# Fitting a helical minibinder to a corrinoid adenosyltransferase

A phenylalanine stands near the end of a helix in the target, a corrinoid adenosyltransferase from Chloroflexota, and offers its aromatic ring to a binder. Our starting design is a 71-residue helical minibinder. All structures and binding outcomes here are predictions from modeled complexes, not measurements.

Target sequence: MTTFYTRKGDQGYTDLLGGRVAKYDARPEAFGTIDEATAQIGYARAISSSERTAAILVDVQRDLYLMMAELAFATDMQQDRYHIAQEQLDRIEAETDRLSEDVPLPPHFILPGDTVPGAALDVARTVVRRAERLVVKLFHEEEVSNELVPAYLNRLSSLLFILGRFEDQQAGITPTRAKQD

Starting binder sequence: GDDDEELEGLSDDDLVLGAIGYIIRAFLDALDDDDELEEANIQLAKDYIREYQKRNPGDVELIELLQGFVQ

In silico complex, binder last:
């Protein structure tokens, strides 16, 4: 069996999660879900024809990898370069605010799926919400100390929602209501 | 350099964040006992770190941290 605890990997990898690694620990699950969220956001970026959407999503993907770096370093090595700070949160809040000026929120619940890019953003949003639950658990268990990490994920789900509505609007599509008329 | 043409188009931040992404994937592969995928992802992380170091040899603290993850 080749693991981080072998002689070859006993540097930083044994310290990545505090030197304790259980196969289905909440920390690996959070990393994997953030990685999945990044991939789903990348899919949405690849299929959107909007330069505005692409620019927003690239910055988000960089923020999420920054988040993963912070979570990876949290226990044994301190560094102050790769962490979620107020500027990351301010940036996505500002983008959400600017989008809200152009895209009214639906007055009712909608079904995802009206446009391909909008649907992809809705899928990404659901993965982000799952990542948020996992990170909130780590935060309450004091394995994550930076309150901006769960706050970022919370704000990101709002950004992805409005960005999905922006994509639908650009296609000239009226969102499908969850309650059938 | 010419040896790493694919990596030459990536920004410095893309190299660091890509390296971290491959490190996390390797960690998850190790937990699943997938030694072949683990080794492949570690090598990809090393390639990203090497290119970053080539561009930023003075960024000693970050380079040492990343190298520690792939040792």
């Amino acid at each position: 069996m080749t693991t981080f605890y072998t002689r070859k990997g006993d540097q930083g990898y044994t310290d990545l999660l505090g030197g304790r690694v259980a196969k289905y620990d909440a920390r690996p699950e959070a990393f994997g879900t953030i990685d999945e969220a990044t991939a789903q956001i990348g899919y949405a970026r690849a299929i959107s024809s909007s330069e505005r959407t692409a620019a927003i999503l690239v910055d988000v993907q960089r923020d999420l990898y920054l988040m993963m770096a912070e979570l990876a370093f949290a226990t044994d090595m301190q560094q102050d370069r790769y962490h979620i700070a107020q500027e990351q949160l301010d940036r996505i809040e500002a983008e959400t605010d600017r989008l809200s000026e152009d895209v009214p929120l639906p007055p009712h619940f909608i079904l995802p799926g009206d446009t391909v890019p909008g649907a992809a953003l809705d899928v990404a949003r659901t993965v982000v919400r799952r990542a948020e639950r996992l990170v909130v658990k780590l935060f309450h268990e004091e394995e994550v100390s930076n309150e901006l990490v769960p706050a970022y994920l919370n704000r990101l789900s709002s950004l992805l929602f409005i960005l999905g509505r922006f994509e639908d609007q650009q296609a000239g599509i009226t969102p499908t209501r969850a309650k059938q008329d | 350099g010419d040896d790493d043409e694919e990596l030459e188009g990536l920004s410095d931040d893309d190299l660091v964040l890509g390296a971290i992404g491959y490190i996390i994937r390797a960690f998850l592969d190790a937990l699943d006992d997938d030694d072949e995928l683990e080794e492949a992802n570690i090598q990809l992380a090393k390639d990203y770190i090497r290119e970053y170091q080539k561009r930023n040899p003075g960024d000693v603290e970050l380079i040492e941290l990343l190298q520690g993850f792939v040792q």

That phenylalanine is target F73, and binder helix 4 rests on it through L65 and F69. Binder helix 2 runs across the site, from target Y82 past A69 and M68 to P28 and L16. Salt bridges join binder D14, R25 and D59 to target R62, D35 and R81, respectively. Each round makes mutations in the current lead, the best binder so far.

## Round 1: G18M+L31Q

Following G18M+L31Q, predicted binding to the target is essentially unaltered. In helix 2, methionine reaches target Y65, where glycine had no steady contact. Glutamine loses leucine's hydrogen bond to the target K23 backbone and only grazes target Y24 and P28. The pose shifts, and the gain and loss may cancel. The starting design remains the current lead.

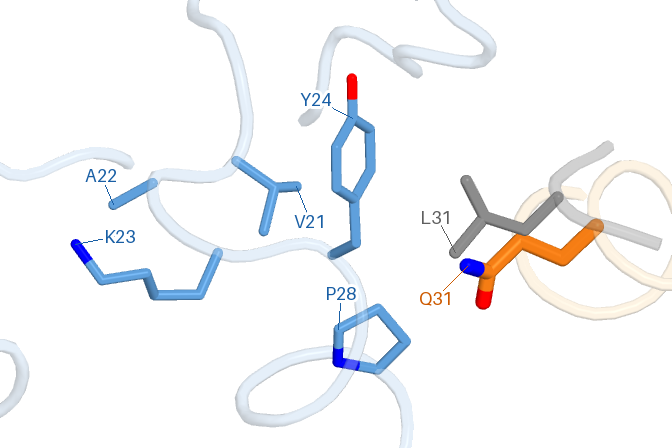
L31Q near target K23, Y24 and P28, with the old side chain gray, the new one orange and target residues blue. Only one of the repeated predictions is pictured each time, with dashes for its possible hydrogen bonds; only those that persist from model to model count as bonds in the text.

## Round 2: I23M+I24P+L31Q+D59Y

In the I23M+I24P+L31Q+D59Y variant, predicted recognition of the target is poorer than in the current lead. No reliable complex emerges. Binder I23 had no steady contact, but I24 lay against target M68, L31 against K23 and P28, and D59 paired with R81. Proline lacks the amide hydrogen a helix needs, so I24P is a plausible culprit, although tyrosine also removes the charge at 59. None is kept.

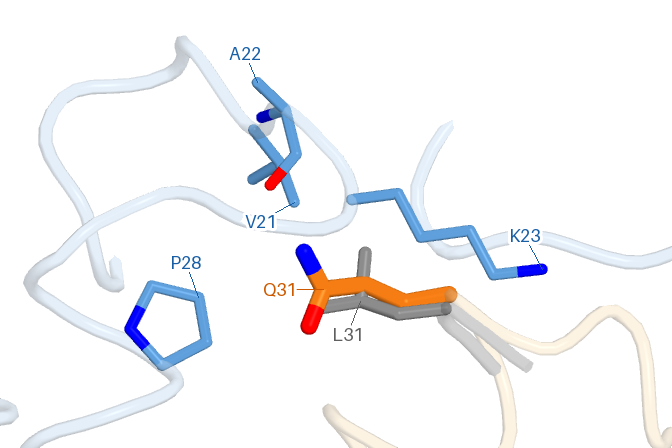
L31Q near target K23 and P28, with the variant laid onto the earlier design's pose.

## Round 3: L65G+F69H

For the L65G+F69H variant, predicted affinity stays about level with the current lead. In helix 4, glycine gives up leucine's packing on target F73, M77 and Q79, merely brushing M77. Histidine keeps phenylalanine's contact with target F73, packs on L17 and hydrogen-bonds to the backbone of L17 and G18. These bonds may offset the lost packing. The current lead stands.

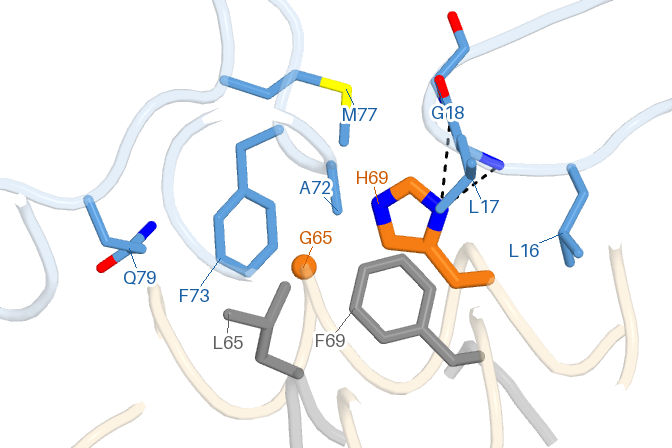
F69H and L65G beside target L17, G18, F73 and M77.

## Round 4: A26R+L65N

The predicted binding outlook for A26R+L65N is neutral. Arginine in helix 2 just reaches target L16, with which alanine had no steady contact. Polar asparagine at 65 only skims target F73 and M77. The pose shifts, bringing binder D13, I24 and F69 against target Y82, A72 and M77, respectively. Leucine at 65 again appears replaceable, but neither mutation is adopted.

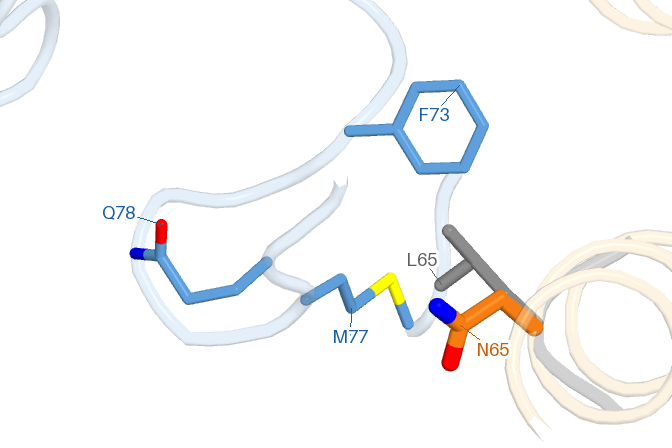
L65N near target F73 and M77, with the old binder laid onto the new pose.

## Round 5: V16M+L62Y

Following V16M+L62Y, modeled binding is little changed. Methionine in helix 2 packs on target Y82, as valine did. In a shifted pose, tyrosine in helix 4 keeps leucine's contact with target R81 but trades Y82 for Q79. The larger side chains seem to rearrange packing without improving it, and the current lead is retained.

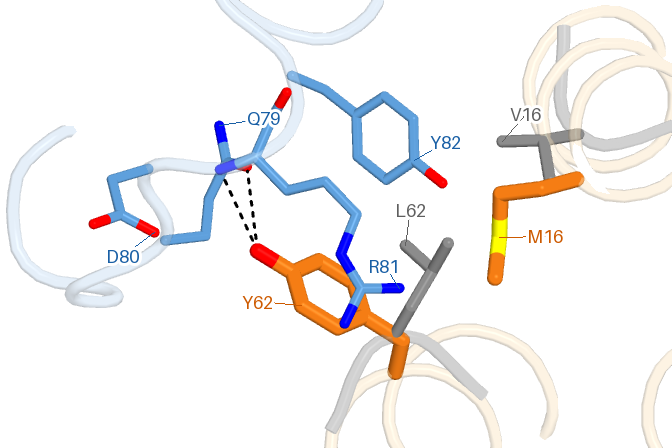
L62Y and V16M beside target Q79, R81 and Y82.

## Round 6: F27Y+D35E+N56A+V70A

In the F27Y+D35E+N56A+V70A variant, predicted recognition is about equal to that of the current lead. Binder F27, in helix 2, lay on target L16 and P28; as the pose shifts, tyrosine also reaches T14, L17, V21 and F31. The longer glutamate at binder position 35, in helix 3, gains a salt bridge to target R7. Positions 56 and 70 have no steady contact before or after. The contacts do not explain the lack of gain, and nothing is carried forward.

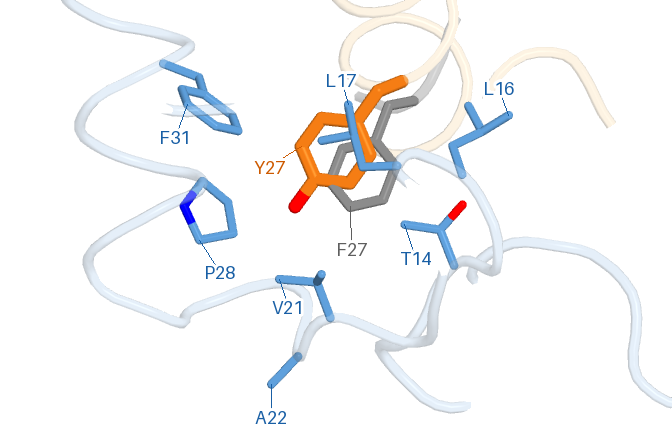
F27Y among target T14, L16, L17, V21, P28 and F31.

## Round 7: I20V+F27Y

For the I20V+F27Y variant, predicted affinity rises relative to the current lead. Valine in helix 2 keeps isoleucine's contact with target A69 and adds F73. Tyrosine again extends beyond target L16 and P28, to T14, L17 and V21. In the shifted pose, binder D13, I23 and I42 meet target Y82, L17 and L16, respectively, while binder L31 loses its hydrogen bond.

The smaller valine may let the helix settle more snugly. Because F27Y also appeared in a neutral round and neither mutation is tested alone, the credit belongs to the pair. This variant becomes the current lead.

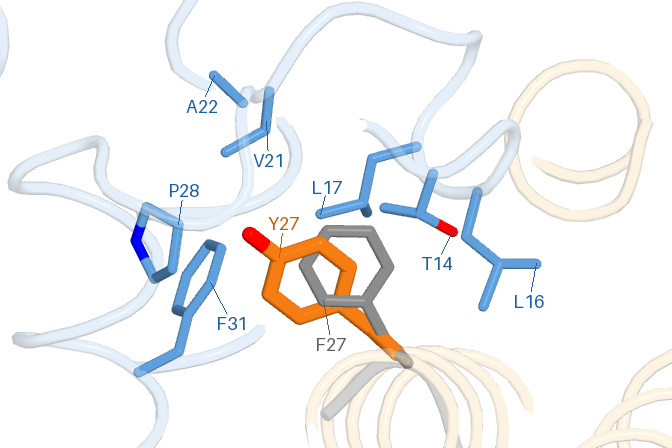
F27Y beside target T14, L16, L17, V21 and P28.

## Round 8: V20P+D59L

The predicted binding outlook for V20P+D59L is negative, and the model finds no dependable pose. Proline replaces the valine lying on target A69 and F73 and probably distorts helix 2. Leucine in the loop cannot reproduce aspartate's salt bridge to target R81. As in round 2, a helix proline and the loss of this charge arrive together, so their effects cannot be separated. Both are dropped.

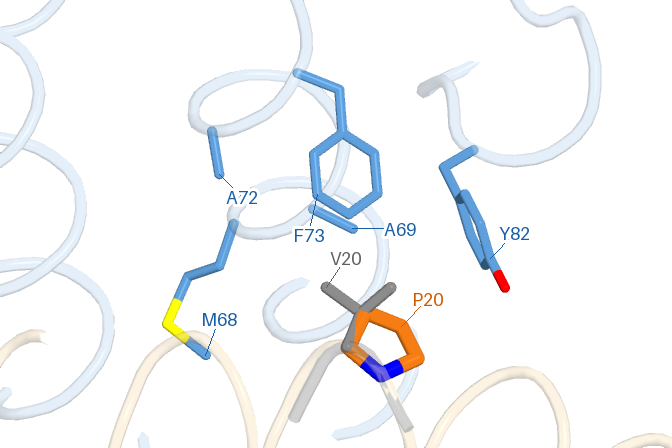
V20P near target M68, A69, A72 and F73.

## Round 9: I23F+A26L

Following I23F+A26L, predicted binding is reduced, with no trustworthy placement of the binder. Binder I23 packed on target L17, and A26 lightly touched target L16. Enlarging both helix 2 side chains may crowd this target loop or the binder's own core. Arginine at 26 was tolerated in round 4, so length alone at that position is an unlikely explanation. The current lead stays.

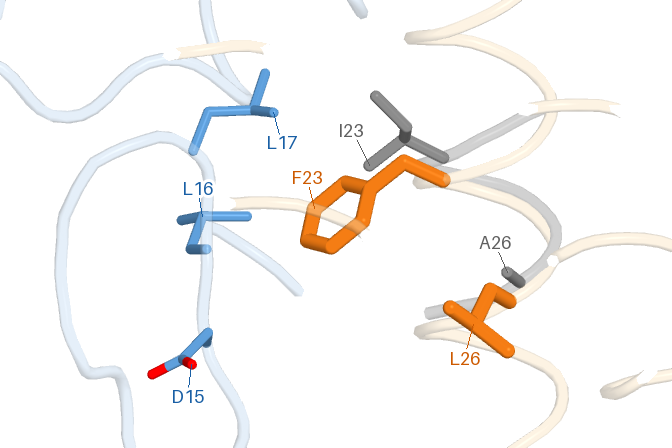
I23F and A26L beside target D15, L16 and L17.

## Round 10: L17F+D35L+D59E+L62F

In the L17F+D35L+D59E+L62F variant, predicted recognition is poorer than in the current lead, and the pose is uncertain. Binder L17, in helix 2, fitted against target L66 and Y82, while L62 grazed target F73, R81 and Y82. Rigid rings may fit badly there. Binder D35 had no steady contact, and glutamate at 59 preserves the charge that paired with target R81. No single cause can be assigned, and the set is discarded.

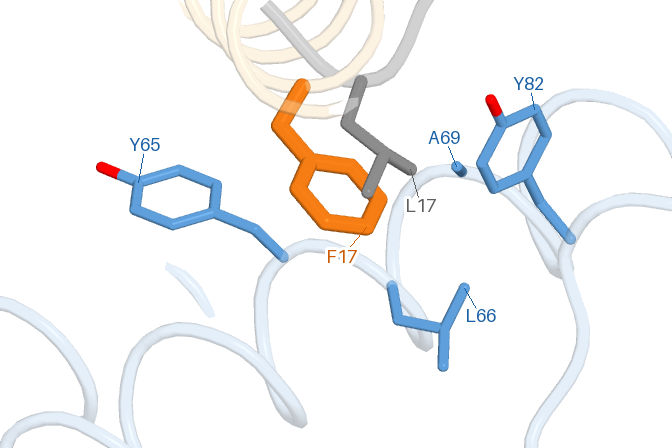
L17F near target Y65, L66, A69 and Y82.

## Round 11: L31I+Y52R

For the L31I+Y52R variant, predicted affinity stays roughly level. Isoleucine keeps leucine's packing on target K23, adds P28 and restores the backbone hydrogen bond to K23. Arginine in helix 3, however, puts a positive charge near target R81, which tyrosine only brushed. Elsewhere, binder E38 pairs with target K8, and binder L17 leaves target Y82. Repulsion may offset the gains; the current lead is unchanged.

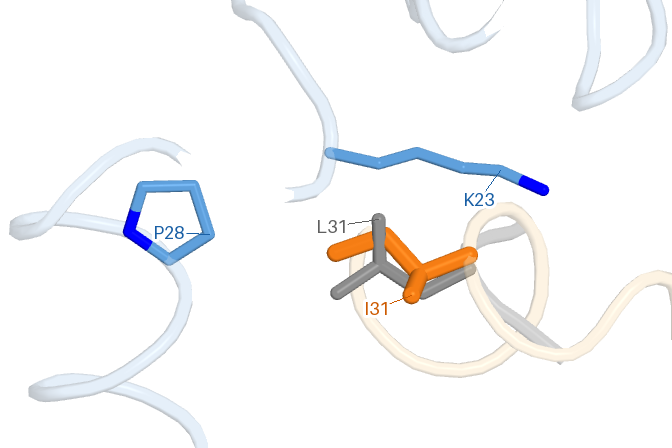
L31I beside target K23 and P28.

## Round 12: D2V+F69W

The predicted binding outlook for D2V+F69W is positive. Binder F69 packed on target L17 and F73, with a backbone hydrogen bond to L17. Tryptophan loses that bond but extends the packing to target A72 and D76 and hydrogen-bonds to D76. The pose shifts, bringing binder L28, L31 and L65 onto target F31, P28 and M77, respectively.

An indole offers both a broad face and an NH donor, which suits a hydrophobic patch bordered by aspartate. Position 2 has no steady contact either way, so F69W is the likelier contributor, though it is not isolated. Both mutations enter the current lead.

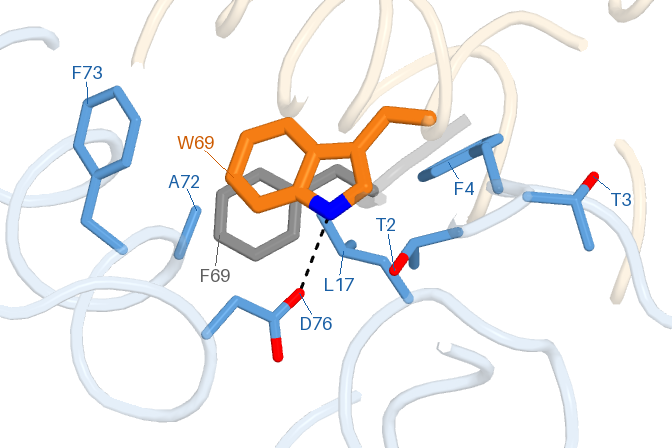
F69W among target L17, A72, F73 and D76.

## Round 13: I23V+L31F

Following I23V+L31F, expected binding is much the same. The pose shifts, and valine packs on target L17, which isoleucine now only grazed. Phenylalanine lies on target P28 just as leucine did, so its ring finds no new partner. Neither mutation is kept.

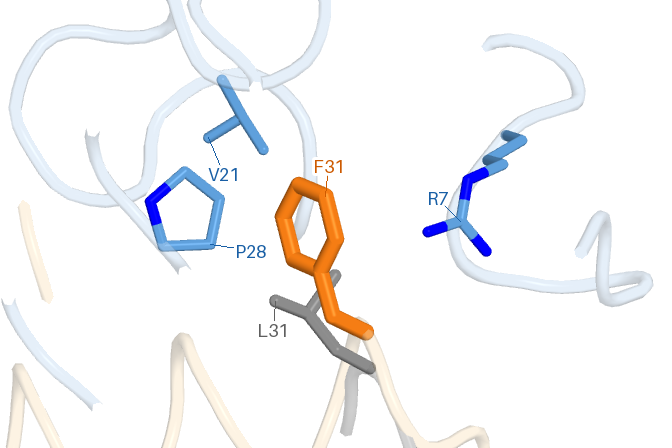
L31F near target R7, V21 and P28.

## Round 14: E8A+G21Y+L31I+Q71E

In the E8A+G21Y+L31I+Q71E variant, predicted recognition is improved over the current lead. Glycine at 21, in helix 2, had no steady contact. Tyrosine packs on target D35, Y65 and M68 and hydrogen-bonds to D35, apparently filling vacant space with a ring and a suitable polar tip. Isoleucine at 31 adds target K23 to the P28 contact. The pose shifts, and binder R25 loses a hydrogen bond to target Y65.

Positions 8 and 71 make no steady contact. G21Y is an attractive explanation, but it is never tested alone. All four mutations pass into the current lead.

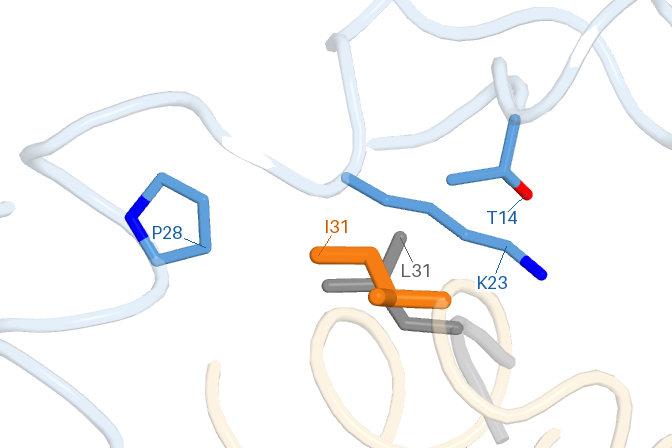
L31I beside target T14, K23 and P28.

## Round 15: D3S+E71S

For the D3S+E71S variant, predicted affinity rises relative to the current lead. Both positions lie in terminal loops, without steady target contact before or after, so the contacts do not explain the gain. Removing negative charges from a very acidic binder might contribute. This variant becomes the current lead.

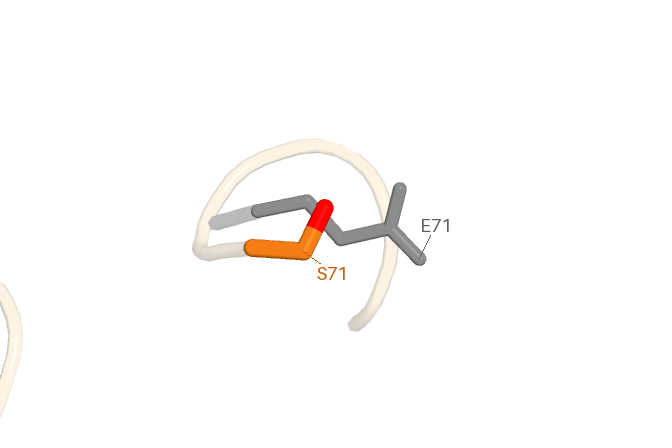
E71S, with no target residue close enough to be drawn.

## Round 16: V16Y+E38F+E61L+S71M

The predicted binding outlook for V16Y+E38F+E61L+S71M is strongly negative. Tyrosine at 16 keeps valine's partners, target F73 and Y82. Phenylalanine in helix 3 exchanges glutamate's salt bridge with target R7 for packing on Y13. Leucine at 61, in helix 4, meets target F73 and Q79 instead of M77, and methionine at 71 skims target L16.

In the shifted pose, binder Y52 hydrogen-bonds to target R81 and binder W69 reaches target R27 and P28. However, binder I24 leaves target M68, and binder Y27 and L28 leave target F31. The new contacts appear not to repay the lost central packing and salt bridge. The current lead holds.

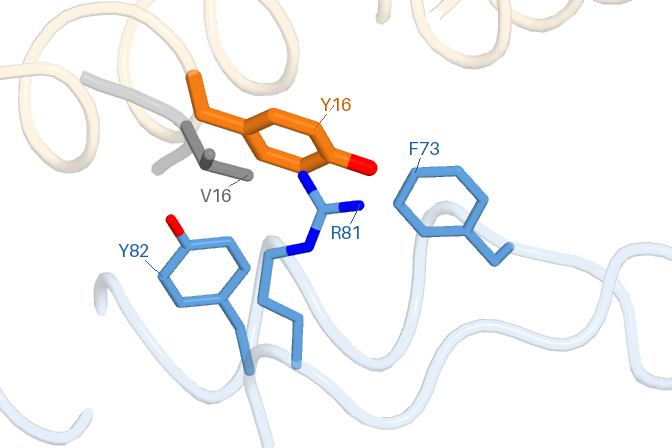
V16Y beside target F73, R81 and Y82.

## Round 17: L17Y+A30P

Following L17Y+A30P, predicted binding is greatly reduced. Tyrosine retains leucine's contacts with target L66 and Y82 and adds A69, while position 30 has no steady contact either way. Yet the pose shifts, and binder I24, R25 and Y27 lose target A72, D35 and V21, respectively. The ring may displace helix 2, or the proline may bend it. Neither mutation is kept.

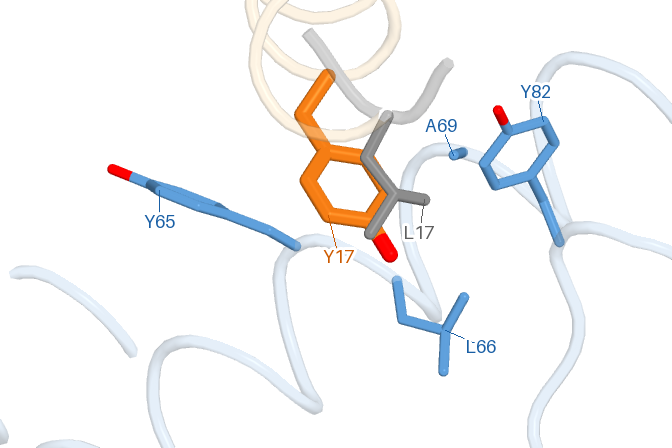
L17Y among target Y65, L66, A69 and Y82.

## What the target asks of a binder

The best design overall comes from round 15 and carries D2V+D3S+E8A+I20V+G21Y+F27Y+L31I+F69W+Q71S. Its modeled interface is confident, and its predicted binding is far better than that of the start.

Final binder sequence: GVSDEELAGLSDDDLVLGAVYYIIRAYLDAIDDDDELEEANIQLAKDYIREYQKRNPGDVELIELLQGWVS

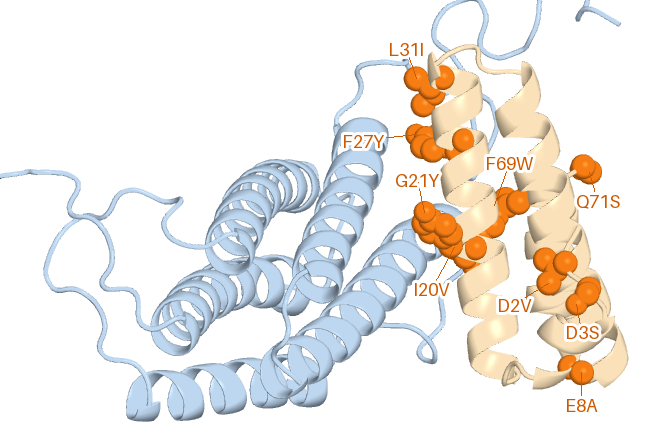
The final complex, with the target pale blue, the binder pale orange and side chains that differ from the start as orange spheres.

The predictions favor a continuous helix 2 with an aliphatic face. Binder V16, L17 and V20 cover target L66, A69, F73 and Y82, while binder I24, L28 and I31 cover target M68, A72, F31, P28 and K23. In helix 4, binder L62, L65 and L66 gather around target F73.

Aromatics with polar groups are favored at three binder positions: Y21 toward target D35 and Y65, Y27 against the target loop bearing L16 and V21, and W69 beside target F73 and D76. Binder R25, E38 and D59 supply charges complementary to target D35, R7 and R81, respectively.

The predictions argue against proline in helix 2, rings at binder position 17, enlarging 23 and 26 together, and giving up the salt bridges, although each warning comes from combined mutations. They favor added bulk where it fills open space and leaves the central packing intact.